Designing a nanobody against a bacterial sensory transduction regulator

The starting design is a nanobody modelled against a mostly helical patch on a sensory transduction regulator from Lactobacillales. The target sequence may represent just one domain of that protein.

Target: MAKGVATMYVSESFETVLKNRELKLDKKDLGNDGIAFLGLYSEEDDEFPFSVVFDDSQDRTDYQITYEGIGNGKDLGLDLFDVLFTINRLNQELVAYYTLLMDPDGELFIRYVGRVTPFETFTLYELLVMGSKIASEVRRTLLELKDENDI

Starting nanobody: QVKLEESGGGSVQAGGSLRLSCAASGHIFGDSAMGWFRQVPGKEREGVARIIPDDGLIWYADSVRDRFTISQDNAKNTVYLQMNSLKLEDTAIYYCTLFRLSRGLTKGGRYVWGQGTQVTVSS

The predicted pose of the binder on its target:
């Protein structure tokens, strides 16, 4: 076969998609083929961070999308068991392709880990847009849960 | 509306046993967790034992592990807490709880609390 892999990096292909959609993200070189795109998503009057990080290449490239500002599991007015029960059910019913996770400090975030080629970065953009909607819905659900359980 | 009917409390000497029951009325199970919290007056409530009826998953606080057993009778919408080898520090008001998430996840979950059952352990 005379054809090789694509001539551009996945991150450059993704950046072209972003430009075509008029979405401006802060690009950072992380070294060792690491590239990050940083942005904000909105919930009512507040803004929260998200990121797309690549182990960049001109071929199949691993990436992750992270949406933060979801909430804190320690602030829900729930016992830890019920926090974990809630997270498990939200993963079953609400977050679709993403996974809802809690770090040791109780901070909640959603994350997607995937793999794409330079020819498929529009699919990544679709996941990104979906992620912002999912993050907002999870945040709202957790706020309603907290309001109902504060005595 | 789900309501919780509690029974089985009382006084017992250290080393004795008691069995608590909690019957739920109304539409329950599925996306729910049941169990007990306890509270010593002036202190915060603490979880004692939990069960997820559909999954059969069970959790115990370290202070009661190997002495207390939670179980269920799904036909009667009832959970039981068998409390063995009771200690003075087990004296508290025990609250049956149900925590339920709304199907479809457009609403959050909430605790439903029983009225509480006194357990008193004496030497």
């Amino acid at each position: 076969m005379a054809k090789g892999v694509a001539t551009m990096y996945v991150s450059e292909s993704f950046e072209t998609v972003l430009k075509n959609r008029e979405l401006k993200l802060d690009k950072k070189d992380l070294g060792n083929d690491g590239i990050a795109f940083l942005g904000l998503y909105s919930e009512e009057d507040d803004e929260f961070p998200f990121s797309v990080v690549f182990d960049d290449s001109q071929d199949r490239t691993d990436y992750q999308i992270t949406y933060e500002g979801i909430g804190n599991g320690k602030d829900l007015g729930l016992d830890l068991f019920d926090v974990l029960f809630t997270i498990n059910r939200l993963n079953q019913e609400l977050v679709a392709y993403y996974t809802l996770l809690m770090d040791p400090d109780g901070e909640l975030f959603i994350r997607y880990v995937g793999r794409v080629t330079p020819f498929e970065t529009f699919t990544l953009y679709e996941l990104l847009v979906m992620g912002s909607k999912i993050a907002s819905e999870v945040r709202r659900t957790l706020l309603e849960l907290k309001d109902e359980n504060d005595i | 509306q789900v309501k919780l009917e509690e029974s089985g409390g009382g006084s017992v000497q250290a080393g004795g046993s008691l069995r608590l029951s909690c019957a739920a009325s109304g539409h329950i199970f599925g996306d729910s967790a049941m169990g007990w919290f306890r509270q010593v007056p002036g202190k915060e409530r603490e979880g004692v034992a939990r069960i997820i009826p559909d999954d059969g998953l069970i959790w115990y606080a370290d202070s009661v592990r190997d002495r207390f057993t939670i179980s269920q009778d799904n036909a009667k919408n009832t959970v039981y807490l068998q409390m063995n080898s009771l200690k003075l520090e087990d004296t508290a008001i025990y609250y049956c709880t149900l925590f339920r998430l709304s199907r479809g996840l457009t609403k959050g979950g909430r605790y439903v609390w029983g009225q509480g059952t006194q357990v008193t352990v004496s030497s």

Numbering runs sequentially along each chain and follows no antibody scheme. From the binder's CDR2, R50, I52 and W59 gather around target F81, and R50 forms a salt bridge with target D82. From CDR3, F99 and L101 cover target F85 and its neighbours, L105 meets target L90 and E93, and G109 and Y111 hydrogen-bond through their backbones to target N149. D31 in CDR1 pairs with target R89, while framework F37 rests against target D79.

All structures and outcomes here are computed, and none has been confirmed by experiment. Each design makes substitutions in the template, meaning the best nanobody so far, and is compared with it.

What does D31->S do, given that it removes a salt bridge to target R89?

Prediction: Expected affinity is about the same. The serine cannot be placed reliably, but the result suggests that this bridge is dispensable. The starting design remains the template.

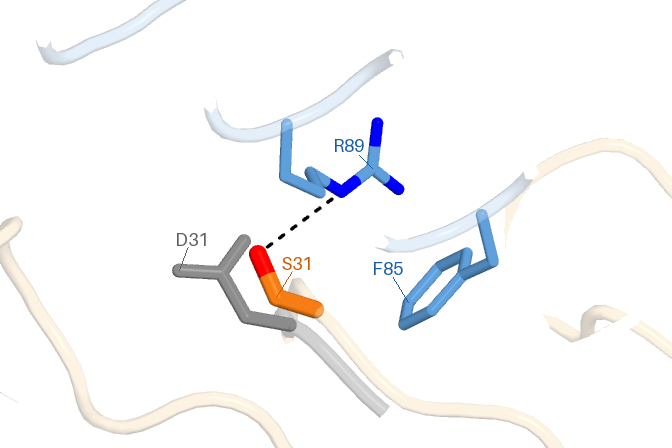
D31->S beside target F85 and R89, with the old side chain in gray, the new one in orange and target residues in blue. These views use one predicted model apiece and draw its polar contacts as dashes; the text follows the consensus of the predictions, so the two can differ.

Binder S32 grazes target F85, while R50 lies against target F81 and pairs with D82. What follows from S32->T/R50->S?

Prediction: The modelled interaction gets weaker, and no dependable pose emerges. Losing the arginine's charge and reach is a plausible cause, though the threonine may contribute.

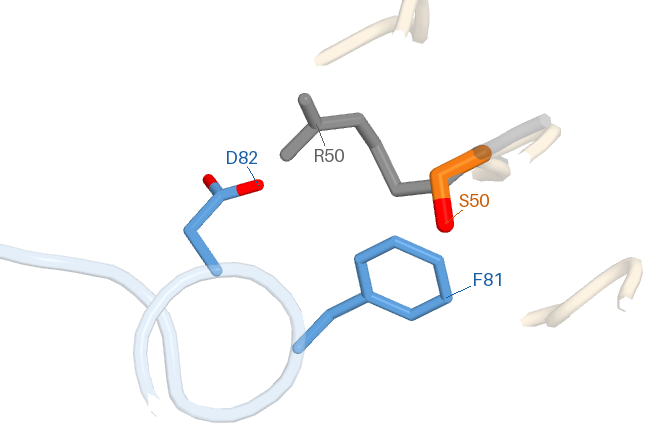
R50->S near target F81 and D82, with the variant overlaid on the template's pose.

How does F99->S fare, where the phenylalanine contacts target L78, D82, F85 and L145?

Prediction: This substitution is expected to reduce affinity. Its geometry is uncertain, but a small polar serine probably cannot cover the largely hydrophobic surface that the ring occupies.

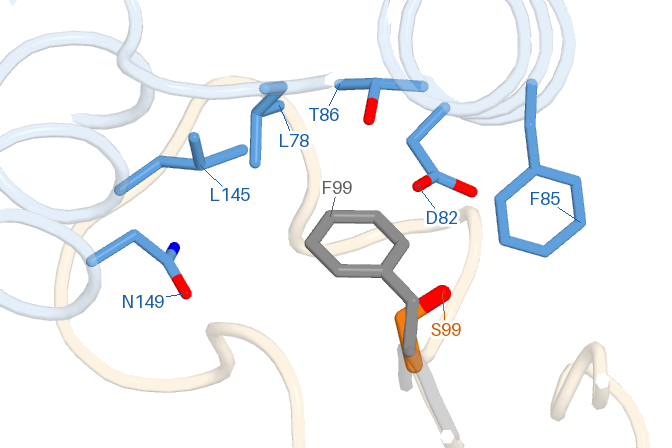
F99->S overlaid on the template's pose, among target L78, D82, F85 and L145.

Binder W59 leans on target F81. What happens with the smaller aromatic ring of W59->F?

Prediction: The modelled interaction gets stronger, and this design becomes the template. F59 still meets target F81, although binder Y111 loses its backbone hydrogen bond to target N149. The compact ring may fit more comfortably, but the contacts alone do not explain the gain.

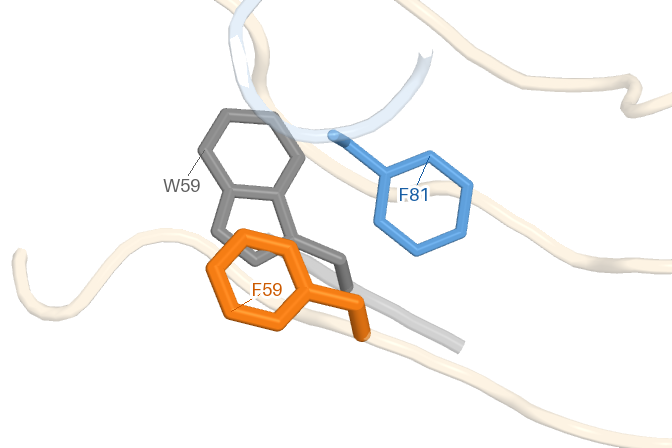
W59->F next to target F81.

Binder G30 has no consistent partner, R50 and F59 both touch target F81, and R50 also bridges to target D82. What is the effect of G30->D/R50->A/F59->L?

Prediction: A large reduction in affinity is expected, with no reliable placement. Trimming two side chains around target F81 and removing a salt bridge could account for it, though the substitutions cannot be separated.

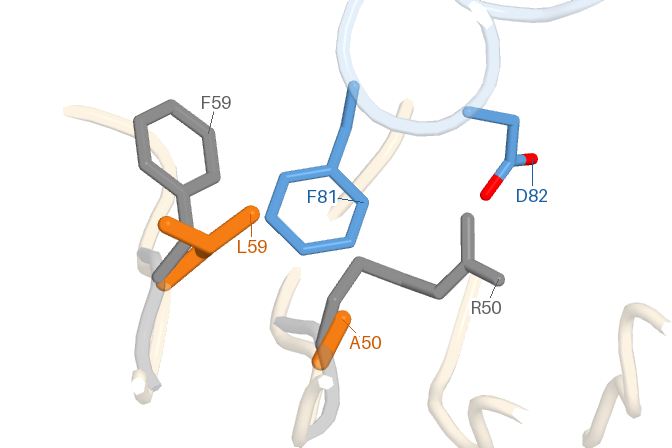
R50->A/F59->L overlaid on the template's pose, beside target F81 and D82.

In this template, binder D55 forms a salt bridge with target R89, and G108 brushes target E148. What comes of D55->W/G108->H?

Prediction: The pair weakens the modelled interaction and leaves the pose uncertain. The lost charge pairing, the added bulk or both may be responsible.

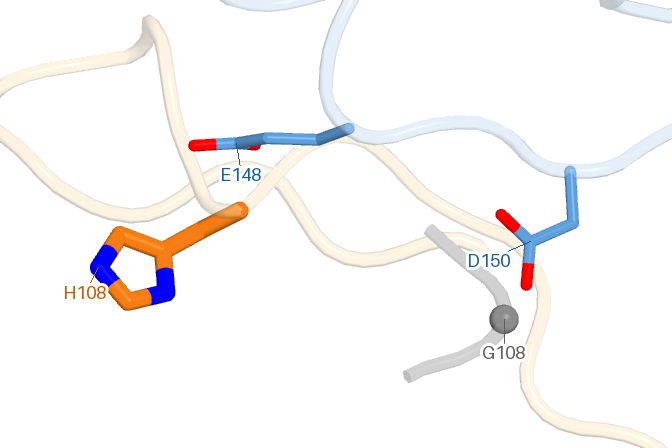
G108->H near target E148 and D150, superimposed on the template's pose.

And G108->N alone, at that same glancing contact with target E148?

Prediction: Expected affinity falls. No trustworthy contacts show why, but the loop may depend on glycine's small size or backbone freedom.

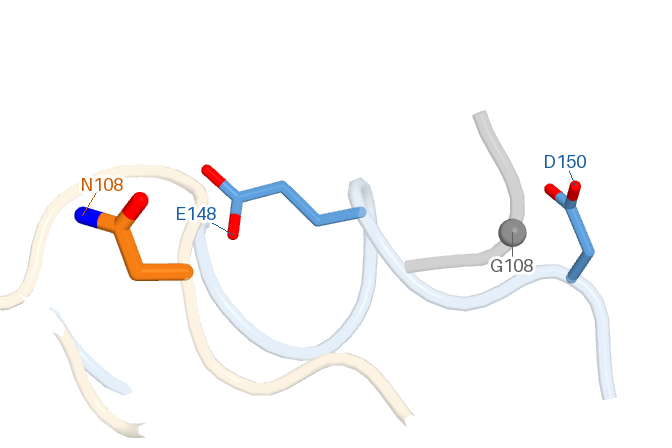
G108->N near target E148 and D150, superimposed on the template's pose.

Next door, binder G109 lightly touches target E148 and N149. How does the interface respond to G109->D?

Prediction: The modelled interaction gets much weaker, without a settled pose. Aspartate may crowd the loop against the target while bringing negative charge close to target E148.

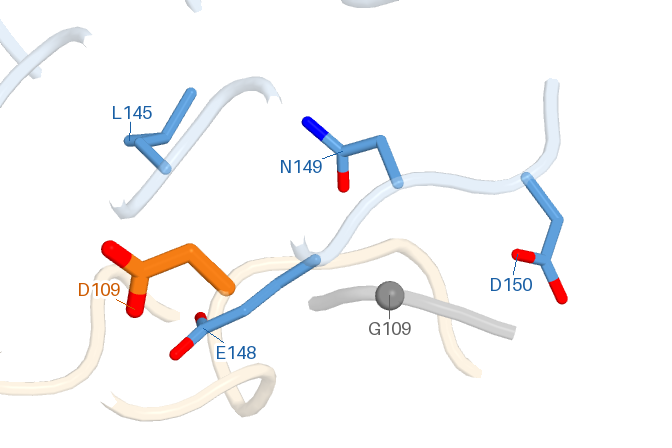
G109->D overlaid on the template's pose, with target L145, E148, N149 and D150.

Binder F99 now contacts target L78, D82 and F85. Binder Y111 lies against target L78, D82 and I151, hydrogen-bonding to D82 and the backbone of D79. What does F99->L/Y111->K bring?

Prediction: Together they are expected to reduce affinity sharply, and neither new side chain can be located with confidence. Two aromatic rings leave the same patch at once, so this design alone cannot say which loss matters.

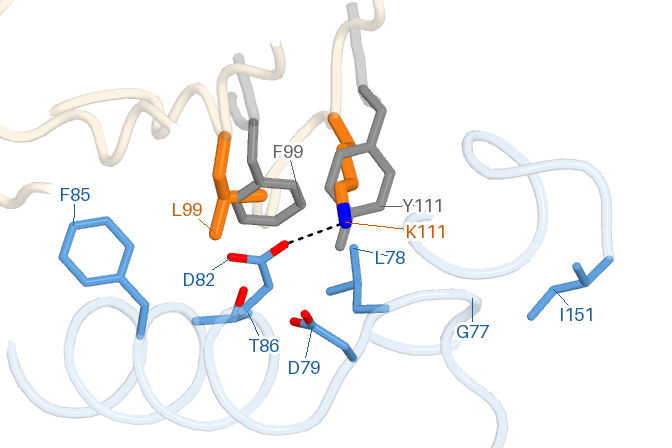
F99->L/Y111->K among target L78, D79, D82, F85 and I151.

Binder A33 only skims target F81, D82 and F85, and neither R103 nor L105 holds a lasting contact in this template. What about A33->V/R103->K/L105->I?

Prediction: The combination is expected to enhance affinity, and all three substitutions enter the template. V33 sits against target F81 and F85, I105 meets target R89, L90 and E93, and K103 has no regular partner. Binder Y111 also regains its backbone bond to target N149. Closer packing by the two branched side chains is a likely explanation, though neither is tested alone.

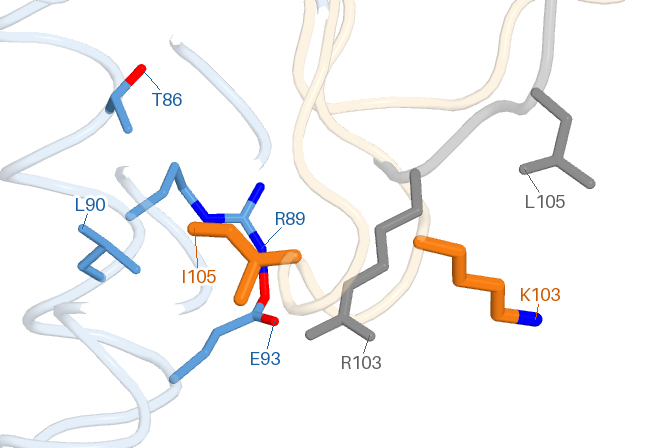
R103->K/L105->I near target T86, R89, L90 and E93, with the previous binder overlaid on the new pose.

Binder T106 makes faint contact with target L94, E137 and T141, while Y111 touches target L78 and hydrogen-bonds to D79, D82 and N149. Where does T106->R/Y111->K lead?

Prediction: The modelled interaction strengthens, and both are carried forward. R106 lies along target E93 and L94 and hydrogen-bonds to the E93 backbone. K111 keeps the contacts with target L78, D82 and N149 and forms salt bridges with D79 and D82, while binder D55 pairs with target R89 again. Positive charge appears to suit this acidic surface. Lysine's acceptance here also points toward F99->L as the trouble in the earlier pair, although the template has since changed.

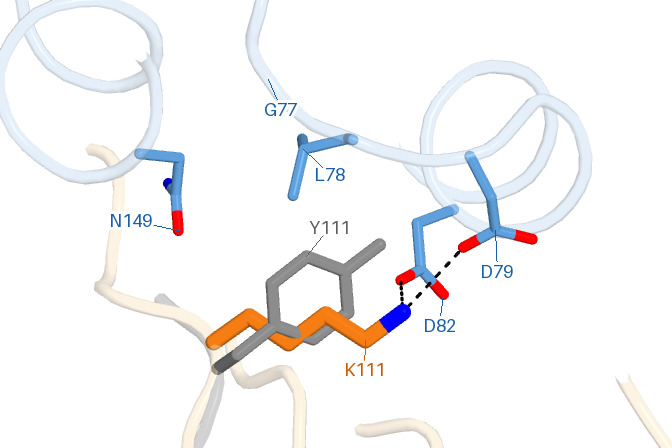
Y111->K with target L78, D79, D82 and N149.

What results from G104->D/R110->K, when G104 has no persistent contact and R110 rests on target E148?

Prediction: Affinity is expected to rise, making this the new template. K110 hydrogen-bonds to the backbone of target E148, D104 finds no steady partner, and the bridge from binder D55 to target R89 disappears. The new hydrogen bond may help, but its share is unknown.

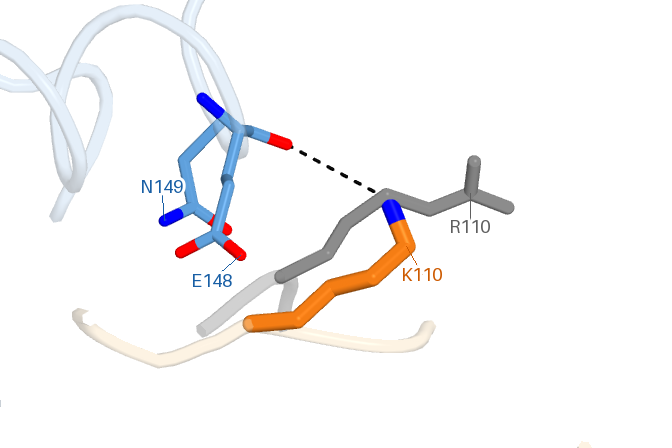
R110->K beside target E148 and N149.

Binder F99 sits among target L78, D82, F85 and L145, and G108 just reaches target E144, L145 and E148. How does F99->V/G108->D compare?

Prediction: The modelled interaction is far weaker, with no credible pose. Valine probably underfills the ring's space, and aspartate may be repelled by the nearby glutamates. Either would agree with earlier designs.

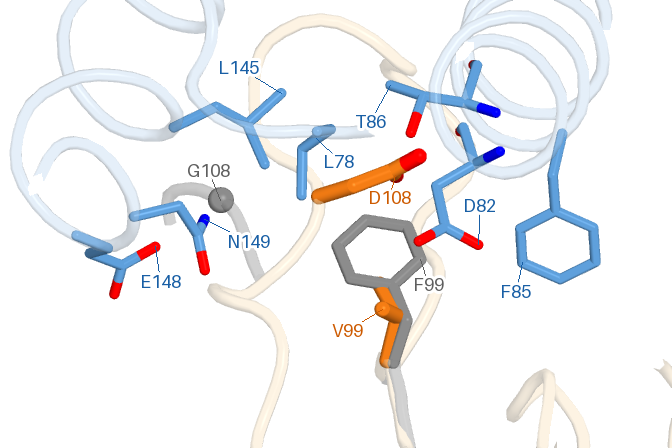
F99->V/G108->D overlaid on the template's pose, near target L78, D82, F85, L145 and E148.

Binder L101 nestles against target F85, T86 and R89. What does L101->Y change?

Prediction: It is expected to reduce affinity greatly. The tyrosine keeps those partners, reaches target L145 and hydrogen-bonds to T86, so the contacts do not explain the loss. Perhaps the larger ring strains the fit.

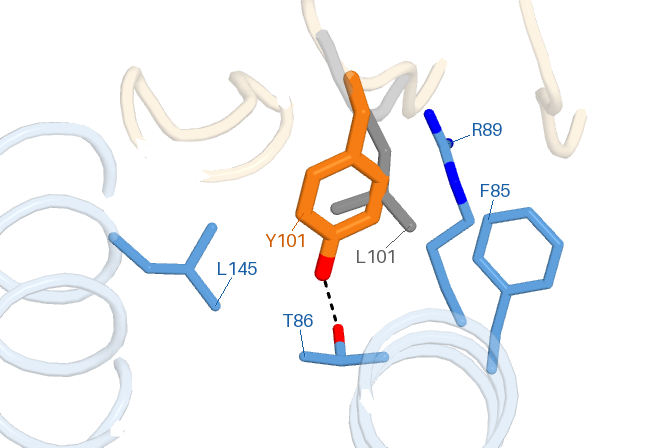
L101->Y among target F85, T86, R89 and L145.

Target R89 forms a salt bridge with binder D31 and is only brushed by binder K103. What happens with D31->T/K103->L?

Prediction: The modelled interaction gets weaker. T31 merely grazes target F85, and L103 has no stable contact. Since serine at position 31 makes little difference in the starting design, the lost bridge may not be the whole cause.

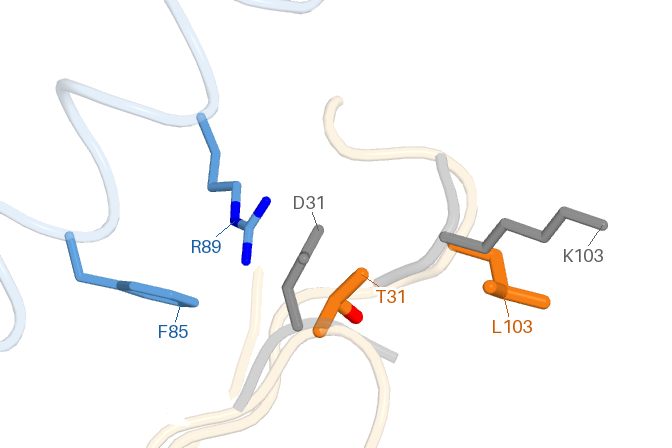
D31->T/K103->L near target F85 and R89.

Binder R106 now lies against target L94 and forms a salt bridge with E137. What does R106->K do?

Prediction: Expected affinity is essentially unchanged, and the template keeps arginine. Lysine retains the contact with target L94 without the bridge, suggesting that this particular pairing adds little.

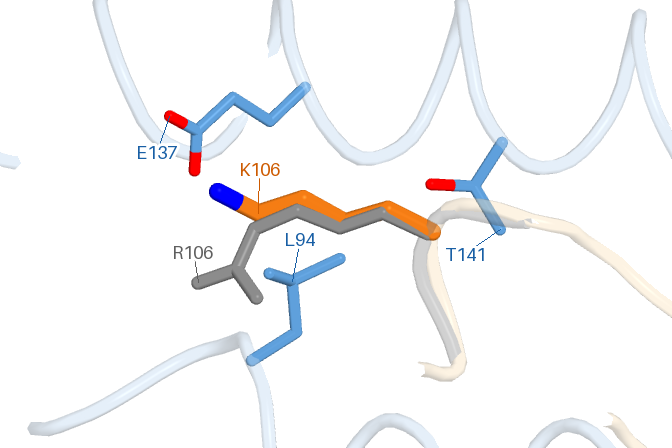
R106->K with target L94, E137 and T141.

The backbone of binder G109 now hydrogen-bonds to target E148 and N149. How does G109->D fare in this setting?

Prediction: Once again the modelled interaction is much weaker and the pose unresolved. The close backbone approach probably leaves little room for a side chain, especially an acidic one.

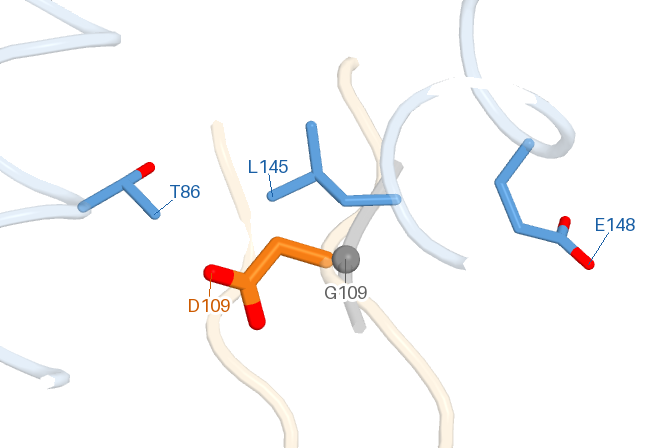
G109->D with target T86, L145 and E148.

Binder V33 and I52 both touch target F81 and F85, while G109 bonds to target E148 and N149. What follows from enlarging all three with V33->I/I52->F/G109->F?

Prediction: A steep drop in affinity is expected, and the nanobody adopts a different pose. I33 skims target L38, F52 meets target K28 and L38, and binder F109 contacts T66, E68 and F109 of the target. The added bulk probably no longer fits the original site, though no single substitution can be blamed.

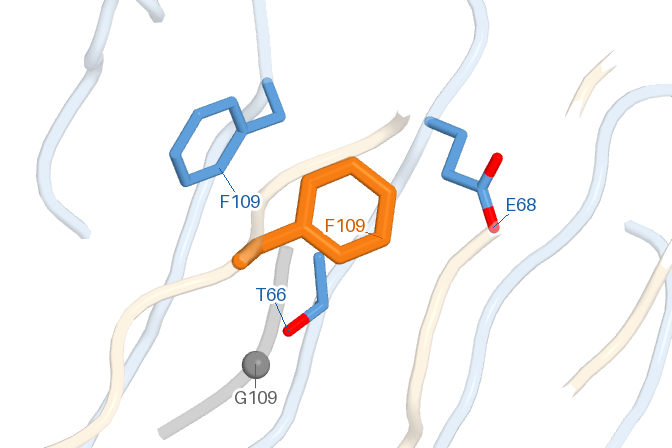
G109->F beside target T66, E68 and F109, with the previous binder overlaid on the new pose.

The best design overall carries A33->V/W59->F/R103->K/G104->D/L105->I/T106->R/R110->K/Y111->K. Its modelled interaction is far stronger than that of the starting design, and its interface is predicted with confidence.

Final nanobody: QVKLEESGGGSVQAGGSLRLSCAASGHIFGDSVMGWFRQVPGKEREGVARIIPDDGLIFYADSVRDRFTISQDNAKNTVYLQMNSLKLEDTAIYYCTLFRLSKDIRKGGKKVWGQGTQVTVSS

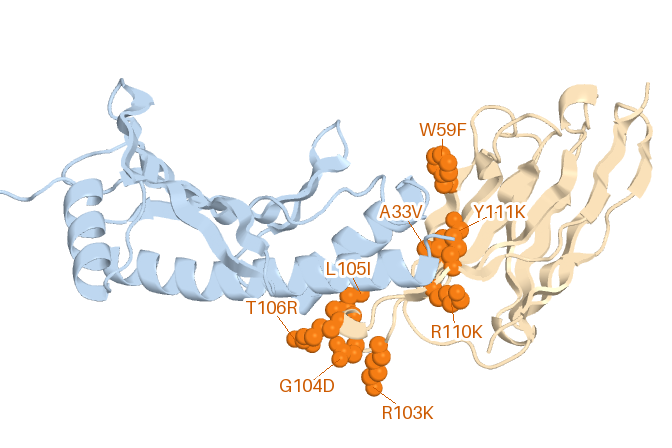
The final complex, with the target in pale blue, the binder in pale orange and side chains that differ from the start as orange spheres.

The predictions favor a binder that covers target F81 and F85 with closely fitted hydrophobic side chains: V33, I52, F59, F99 and L101, with I105 extending the cover to target L90. Single substitutions support phenylalanine over tryptophan at binder position 59, phenylalanine over serine at 99, and leucine over tyrosine at 101.

Around this core, they favor positive side chains facing the target's acidic residues. Binder R50 and K111 pair with target D79 and D82, K110 reaches the backbone of target E148, and either arginine or lysine serves at 106. Much of that support comes from combined substitutions. The predictions also favor keeping glycine at binder positions 108 and 109, where the loop passes target E148 and N149. They argue against adding bulk or negative charge there, shrinking binder F99 or R50, and enlarging L101, even when a larger side chain offers extra contacts.